# An antibody Fv against a Caballeronia PDZ domain-containing protein

The starting design is an antibody Fv whose heavy CDR-H3 lies against a helical face of the target and the loop beside it. The light chain meets the same face, and both chains supply an aspartate to one target arginine. The target is a PDZ domain-containing protein from Caballeronia, possibly just one domain of it.

Target: MRQDIEVGDHLLAINVEQKYNPADKAEAIGFNVRVIVTRHDGMPVRGSTLAEDSGELTGAHGPYTTVADAIAHGESWGRHFVARILGGAV

Starting design: VH: QVHLQQSGAELLRPGTSVKMSCKASGYTFTKYFIGWTKQRPGHGLEWIGDILPGYDVINYNEKFKGKATLTADKSSSTAYMQFSSLTSEDSAIYYCARLNMYKPPLFAMDYWGQGTSVTVSS VL: DIILTQDELSNPVTSGESVSISCRSSKSLVDGSGETYLNWFLQRPGQSPQLLIYLASNRASGVSDRFSGSGSGTDFTLEISRVKAEDVGVYYCQQTWEVPDTFGGGTKLEIK

Co-folded model of the target and the binder:
Amino acid sequence: MRQDIEVGDHLLAINVEQKYNPADKAEAIGFNVRVIVTRHDGMPVRGSTLAEDSGELTGAHGPYTTVADAIAHGESWGRHFVARILGGAV
Amino acid sequence: QVHLQQSGAELLRPGTSVKMSCKASGYTFTKYFIGWTKQRPGHGLEWIGDILPGYDVINYNEKFKGKATLTADKSSSTAYMQFSSLTSEDSAIYYCARLNMYKPPLFAMDYWGQGTSVTVSS
Amino acid sequence: DIILTQDELSNPVTSGESVSISCRSSKSLVDGSGETYLNWFLQRPGQSPQLLIYLASNRASGVSDRFSGSGSGTDFTLEISRVKAEDVGVYYCQQTWEVPDTFGGGTKLEIK
């Protein structure tokens, strides 16, 4: 599942995937989230990097229990990342 | 395993400059900010600024703009902080720390160097 | 700049007791998604700061469950249960909500 969120000149592509127990693929154990940050104008996000990939994020209690929680943590990460590379507030 | 190794103690005269180092190992140097903190007795901890290595981003506490200069060398995985026009108020322990951005503990300084003691003699 | 205010503990703490350390922020530290950008550190005598709690309530890896953080917005508390000699030091709160990052003035914990 994917949700896109605009943050000024940046786009957060928040991707949520169901995570399964590696020992029992029938057992769902929550959700993982991954965020891709790009700019609307095609300029680099930082340096020469056109898209920043968070990789698999784990919150304090990840994997996350709901899709909504996974999206919320992905958004928090993305907004904070953008704010720090711009030298601003979240 | 993540490690931050800081350069040794410095004894300096007023009006001179110092450049201290923070060598990182055990992680991808260019993915994490390295922040710098000043600690004087009686003044607690003061954040000086941070740098995202690889030419990208440097943030300064306004109090230290013009005083501190943050740089980094990707090839040696080393961050640097230079202080200019030293005074006795610059005598402190200076720490570098990594700001974790990708795994818990998120948006916290999870690994700290051992500190560099700077003494500015009057 | 965000000012973080920490109160002093009025008395040394008896070993085995619980203690609460407060931190108050001049500005809300919670984002629109509910994450709260307040961290807690312990600096033991002669050592570098050690991360205890991140994002207000999450224990860092390897930190005893005797430590717990709570609060949101502007008022935060670090609870230390069954205080031990190894808990002696100065406790700092820190915000990473906005640049410049700032620290509280510290709260010294002593055991009698």

Numbering runs sequentially along each chain, rather than by an antibody scheme. All structures and outcomes here are computed, not measured. Each trial modifies the best design so far and is compared with it.

## Heavy CDR-H3 and the aspartates facing target Arg84

Q: In trial 1, would heavy D50Y/L106F be expected to hurt the binder's grip?

A: Yes, it is predicted to weaken binding. Heavy Asp50 forms a salt bridge with target Arg84, while heavy Leu106 only grazes target Thr58 and Gly59. Tyrosine removes the negative charge, and both replacements add bulk. Either could be responsible, since the variant has no reliable pose to inspect. The starting design stays.

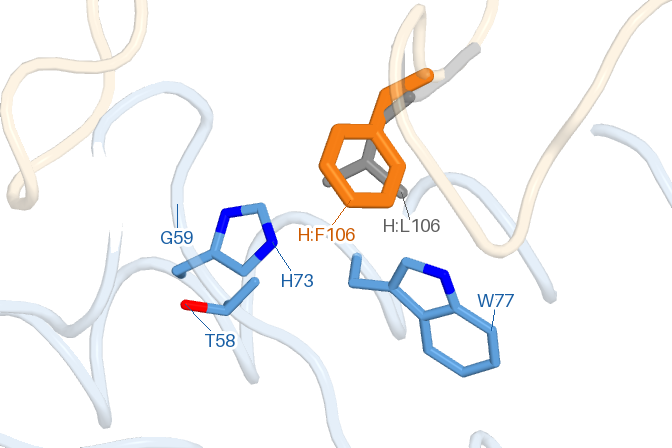
Heavy L106F near target Thr58, Gly59, His73 and Trp77, with the old side chain gray, the new one orange and target residues blue. Dashes in these pictures mark polar contacts in a single prediction; a bond that most other predictions lack is treated as absent in the text.

Q: For trial 2, state whether heavy Y102H/L106R with light Y37N/E98D is predicted to be favourable or unfavourable.

A: Strongly unfavourable in the prediction, and the set is dropped. Heavy Tyr102 hydrogen-bonds to target Glu52 and packs against target Ser54 and Trp77. Light Tyr37 rests on target His80 and Val90, and light Glu98 on target Ala89. Shrinking both tyrosines plausibly costs packing, but with a new charge at heavy 106, a shorter acid at light 98 and no dependable pose, the cause is unresolved.

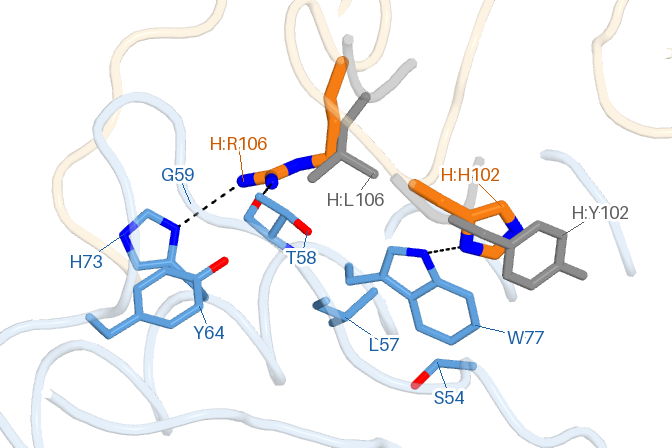
Heavy Y102H/L106R with target Ser54, Leu57, Tyr64, His73 and Trp77.

Q: In trial 3, should heavy Y102F with light D101L make the binder stickier?

A: No, it is predicted to be far less sticky, and is discarded. Phenylalanine lacks the hydroxyl that heavy Tyr102 offers target Glu52, and leucine cannot reproduce the salt bridge from light Asp101 to target Arg84. Losing these polar partners may explain the result, though no trustworthy pose emerges to confirm it.

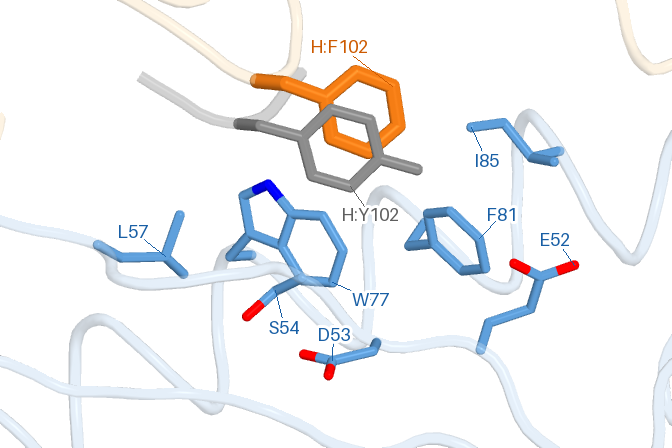
Heavy Y102F among target Glu52, Ser54, Trp77 and Phe81.

Q: Does the trial 4 variant, heavy L106V/F107T, hold on more tightly in the model?

A: Seemingly not; its predicted grip loosens greatly, so the starting design remains. Heavy Phe107 packs against target Trp77 and His80, rings that small, polar threonine would cover poorly. That looks costlier than trimming the marginal heavy Leu106, but the two are not separated and the pose is uncertain.

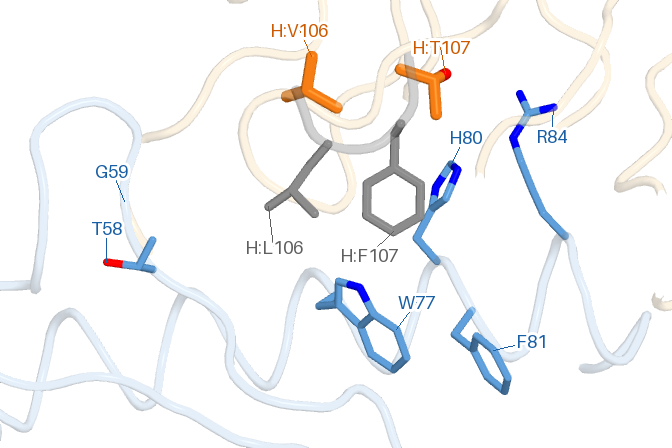
Heavy L106V/F107T with target Thr58, Gly59, Trp77, His80, Phe81 and Arg84.

## The outer loops and heavy position 102

Q: Is trial 5, heavy K103G with light E35D, a predicted gain or loss for binding?

A: Seemingly a gain, and both replacements are carried forward. Heavy 103 has no lasting target contact as lysine or glycine, and light Asp35 keeps the hydrogen bond that Glu35 makes to target His73. These contacts do not explain the gain. Glycine may let CDR-H3 bend more easily, or the shorter acid may hold its bond with less freedom to move.

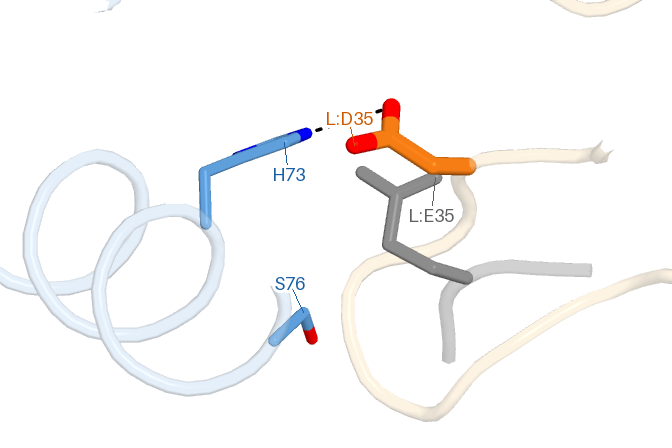
Light E35D beside target His73 and Ser76.

Q: In trial 6, would heavy G54T/Y55F be expected to hurt the grip?

A: No, predicted binding holds about steady, and the trial 5 design is retained. In CDR-H2, heavy Tyr55 packs against target Arg46, whereas Phe55 makes no stable contact. Heavy Thr54 brushes that arginine, which Gly54 does not. This edge seems tolerant in the current design, unless the effects cancel.

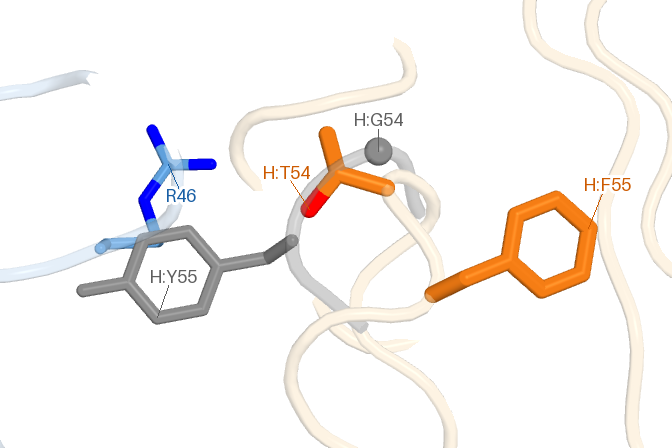
Heavy G54T/Y55F near target Arg46, with the old binder laid onto the new pose.

Q: For trial 7, is heavy Y102Q with light Y54T predicted to be favourable or unfavourable?

A: Highly unfavourable by prediction, and neither replacement is kept. Heavy Tyr102 bonds to target Glu52 and packs on it, Ser54 and Trp77. Light Tyr54, a framework residue, just skims target Gly59 and Ala60. Glutamine can hydrogen-bond but offers no ring for packing, and threonine might alter support for nearby loops. Without a credible pose, both ideas remain conjecture.

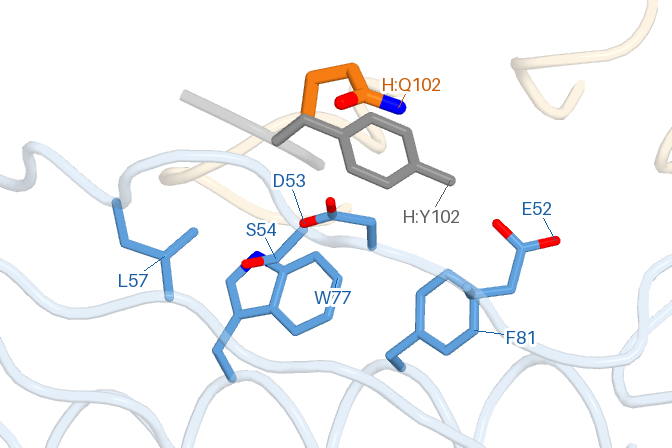
Heavy Y102Q with target Glu52, Asp53, Ser54, Leu57, Trp77 and Phe81.

Q: In trial 8, should heavy Y102K with light N58H make the binder stickier?

A: No, it is predicted to be about equally sticky, so the trial 5 design stands. Heavy Lys102 turns the hydrogen bond with target Glu52 into a salt bridge and still touches target Ser54, but gives up target Trp77. Light His58 keeps the packing of Asn58 on target Ala60, bonds to its backbone and reaches target His61. Heavy Met101 also gains contact with target Arg84. These additions may offset the missing ring.

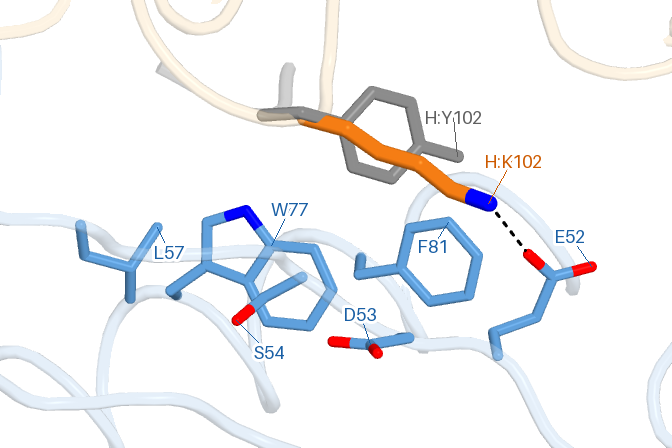
Heavy Y102K with target Glu52, Asp53, Ser54, Leu57, Trp77 and Phe81.

## Around target Trp77 and Arg46

Q: Does the trial 9 variant, heavy L106H with light P100R, hold on more tightly in the model?

A: Seemingly yes, and it becomes the best design so far. Heavy Leu106 scarcely reaches target Trp77, while the flat ring of His106 packs against it. Light 100 has no persistent target contact before or after, though removing proline could reshape CDR-L3.

The wider interface shifts too. Heavy Tyr55 bonds to target Glu52, heavy Tyr102 meets target Phe81, and heavy Gly103 forms a backbone-to-backbone bond with target Ser54. Heavy Thr30 loses its backbone bond to target Arg46, heavy Val57 leaves target Ile85, and heavy Asp50 loses its salt bridge with target Arg84. The histidine is an appealing explanation, but its effect is not isolated.

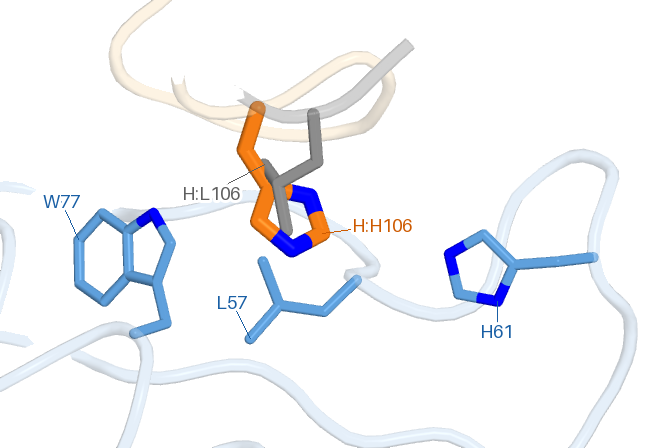
Heavy L106H beside target Leu57, His61 and Trp77.

Q: Would you call trial 10, heavy T30E/K31R/M101L/P105V, a predicted gain or loss?

A: Seemingly a gain, and all four replacements are adopted. In CDR-H1, heavy Glu30 forms a salt bridge with target Arg46 where Thr30 makes a hydrogen bond. Heavy Arg31, like Lys31, sits near that arginine's positive charge, but also packs against it and forms a salt bridge with target Glu52.

Heavy Leu101 preserves methionine's backbone bond to target Trp77 and packing on target Phe81, while heavy 105 stays out of steady contact. Elsewhere, heavy Val57 regains target Ile85, and a few contacts lapse, including light Asp35's bond to target Ser76. Better charge pairing is a plausible reason for the gain, though the credit cannot be divided.

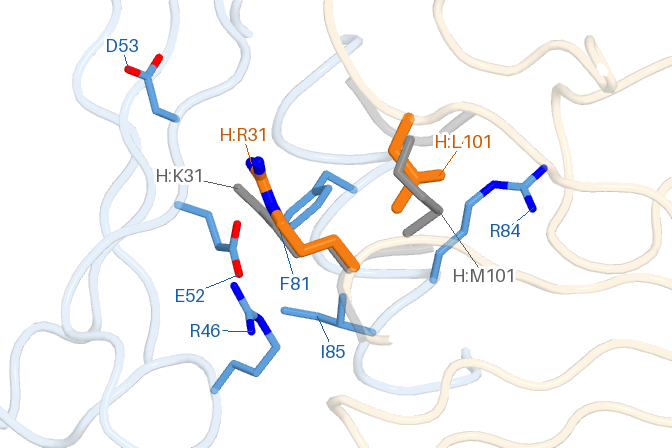
Heavy K31R/M101L with target Arg46, Glu52, Asp53, Phe81, Arg84 and Ile85.

## The helical face and its neighbouring loops

Q: In trial 11, would heavy L101I/Y102I with light Y37F/E98D be expected to hurt the grip?

A: Yes, predicted binding weakens sharply, and the trial 10 design stays. Heavy Leu101 and Tyr102 both contact target Trp77 and Phe81, and isoleucine's branch near the backbone may fit there less well. Phenylalanine at light 37 cannot make tyrosine's hydrogen bond to target Ser76. Light Glu98 bonds to target Arg84 through its backbone, which aspartate could in principle preserve. No convincing pose shows which change matters.

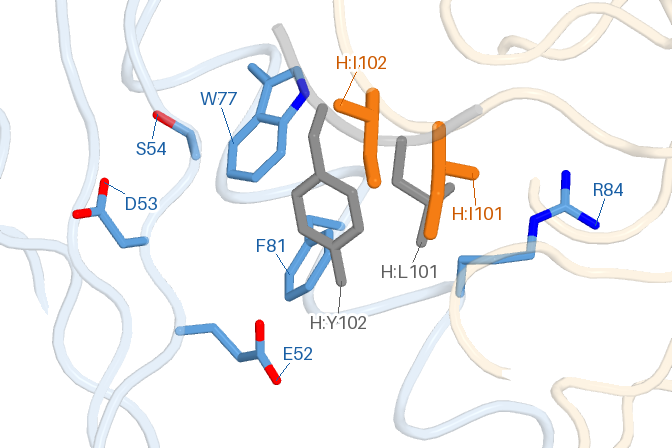
Heavy L101I/Y102I with target Glu52, Ser54, Trp77, Phe81 and Arg84.

Q: For trial 12, state whether heavy D50L/V57I is predicted to be favourable or unfavourable.

A: Very unfavourable in the model, and it is set aside. Heavy Asp50 now only grazes target Arg84, and heavy Val57 packs against target Ile85 and Gly87. These modest contacts hardly explain so large a drop, and the variant's pose is unreliable. An acid near the arginine may still help, or isoleucine may crowd its site.

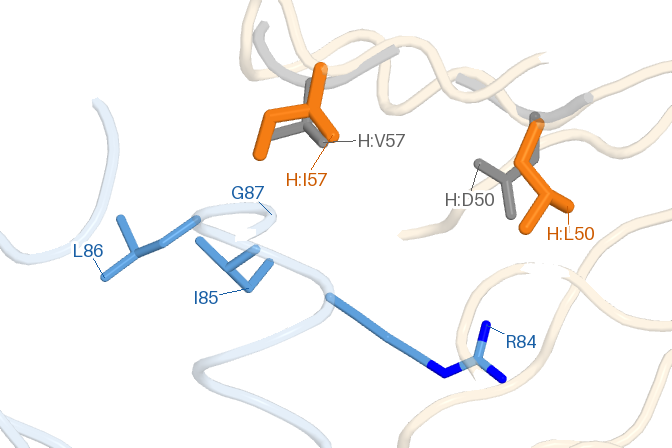
Heavy D50L/V57I near target Arg84, Ile85, Leu86 and Gly87.

Q: In trial 13, should heavy Y102K/H106N make the binder stickier?

A: No, it is predicted to be much less sticky, and is not kept. Heavy Lys102 gains a salt bridge with target Glu52 and a bond to the backbone of target Asp53. However, it loses tyrosine's packing on target Ser54, Trp77 and Phe81, and approaches the like charge of target Arg46. Heavy Asn106 touches only target Trp77, whereas His106 also packs on target Leu57 and His73 and bonds to the latter. Heavy Tyr55 loses its bond to target Glu52 too. Since trial 8 tolerates this lysine, its cost may depend on context, or the asparagine may be responsible.

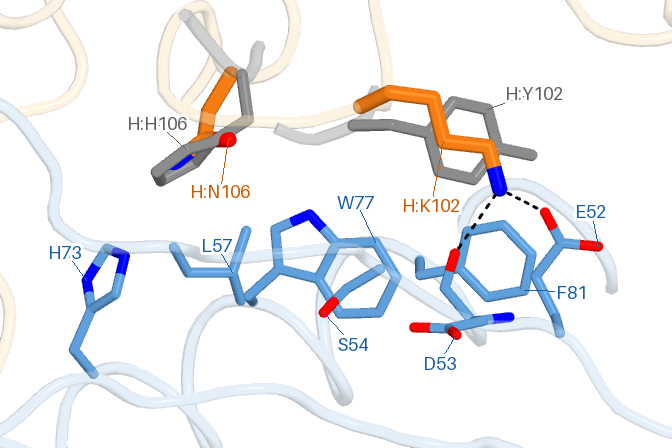
Heavy Y102K/H106N with target Glu52, Asp53, Ser54, Leu57, His73, Trp77 and Phe81.

Q: Does the trial 14 variant, heavy L101E with light T96L, hold on more tightly in the model?

A: Seemingly not; its predicted grip loosens drastically, and it is dropped. Glutamate puts a charge where heavy Leu101 packs against target Phe81, probably a poor match for that nonpolar ring. Light Thr96 bonds through its backbone to target Arg84, and a larger leucine might displace it. The model settles on no firm pose to test either idea.

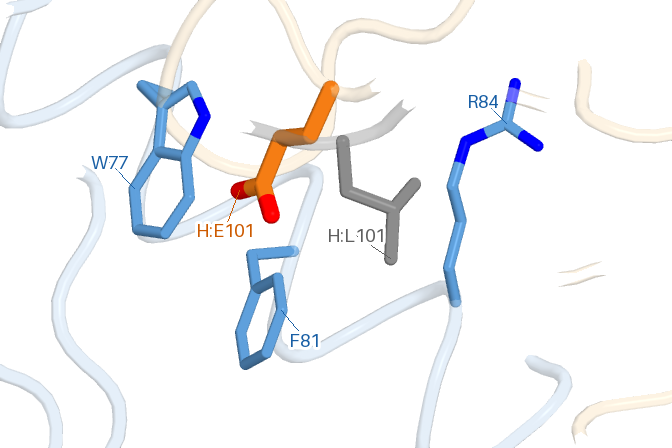
Heavy L101E with target Trp77, Phe81 and Arg84, the variant laid onto the earlier design's pose.

Q: Is trial 15, heavy Y55E/L101I, a predicted gain or loss?

A: Seemingly a large loss, leaving the trial 10 design in place. Heavy Tyr55 packs against target Val45, Arg46, Glu52 and Ile85, and bonds to Glu52. Heavy Glu55 gains a salt bridge with target Arg46 and a bond to the backbone of target Gly47, but abandons the other partners. Heavy Ile101 keeps leucine's contacts, which points tentatively to position 55, although heavy His106 also loses target Leu57. Tyr55 is much more engaged here than in trial 6, perhaps making it harder to replace.

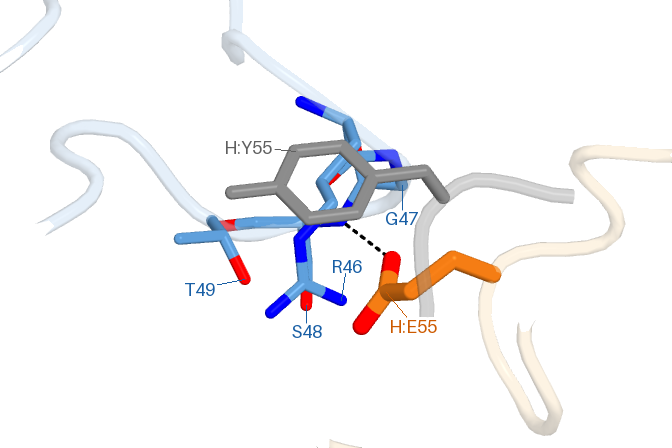
Heavy Y55E near target Arg46, Gly47, Ser48 and Thr49, with the old binder laid onto the new pose.

Q: In trial 16, would heavy E30T/H106V be expected to hurt the grip?

A: Yes, predicted binding falls steeply, and the pair is discarded. Heavy Thr30 only brushes target Arg46, forfeiting glutamate's salt bridge. Heavy Val106 still packs on target Trp77 but lacks histidine's contacts with target Leu57 and His73, including the hydrogen bond. Either loss could account for the drop.

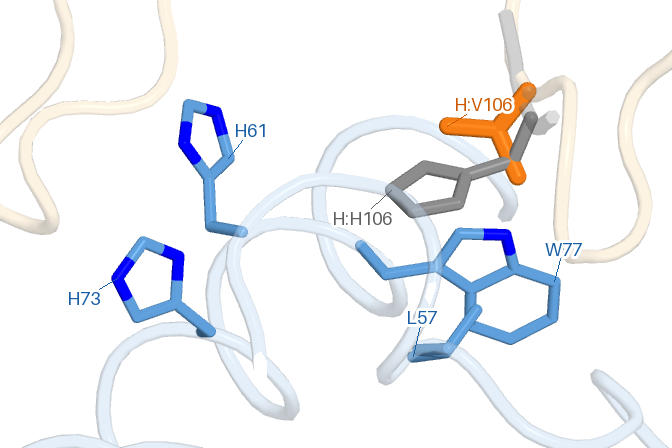
Heavy H106V with target Leu57, His61, His73 and Trp77.

## The whole interface

The overall best is the trial 10 design, carrying heavy T30E/K31R/M101L/K103G/P105V/L106H and light E35D/P100R. It is predicted to bind far better than the start, with a confidently modelled interface.

Final design: VH: QVHLQQSGAELLRPGTSVKMSCKASGYTFERYFIGWTKQRPGHGLEWIGDILPGYDVINYNEKFKGKATLTADKSSSTAYMQFSSLTSEDSAIYYCARLNLYGPVHFAMDYWGQGTSVTVSS VL: DIILTQDELSNPVTSGESVSISCRSSKSLVDGSGDTYLNWFLQRPGQSPQLLIYLASNRASGVSDRFSGSGSGTDFTLEISRVKAEDVGVYYCQQTWEVRDTFGGGTKLEIK

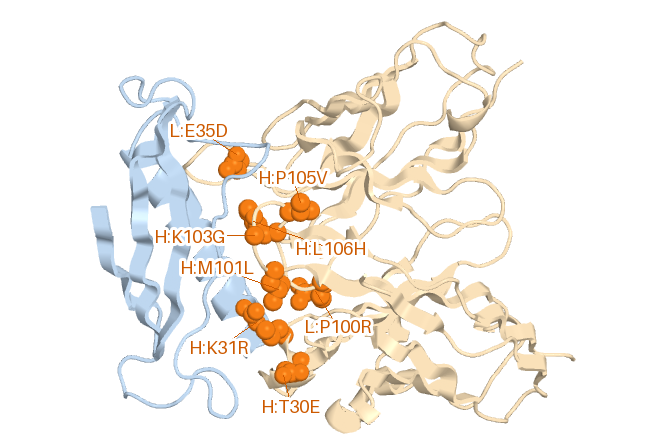
The final complex, with the target pale blue, the binder pale orange and side chains that differ from the start as orange spheres.

The predictions favour covering target Trp77, His80 and Phe81 with nonpolar and aromatic side chains: leucine at heavy 101, tyrosine at heavy 102 and phenylalanine at heavy 107. Histidine at heavy 106 adds both packing and a hydrogen bond to target His73. Light Asp31, Asp35 and Tyr37 supply polar partners around target His73 and Ser76.

Around this core, the predictions favour matched charges: light Asp101 for target Arg84, heavy Glu30 for target Arg46 and heavy Arg31 for target Glu52. Heavy Tyr55 spans the last two target residues, while glycine at heavy 103 lies backbone to backbone with target Ser54.

They argue against shrinking heavy Phe107, putting charge at heavy 101, removing the acids near target Arg84, or trading a well-packed ring for a salt bridge alone. Because every trial combines replacements, these preferences for individual positions remain inferences.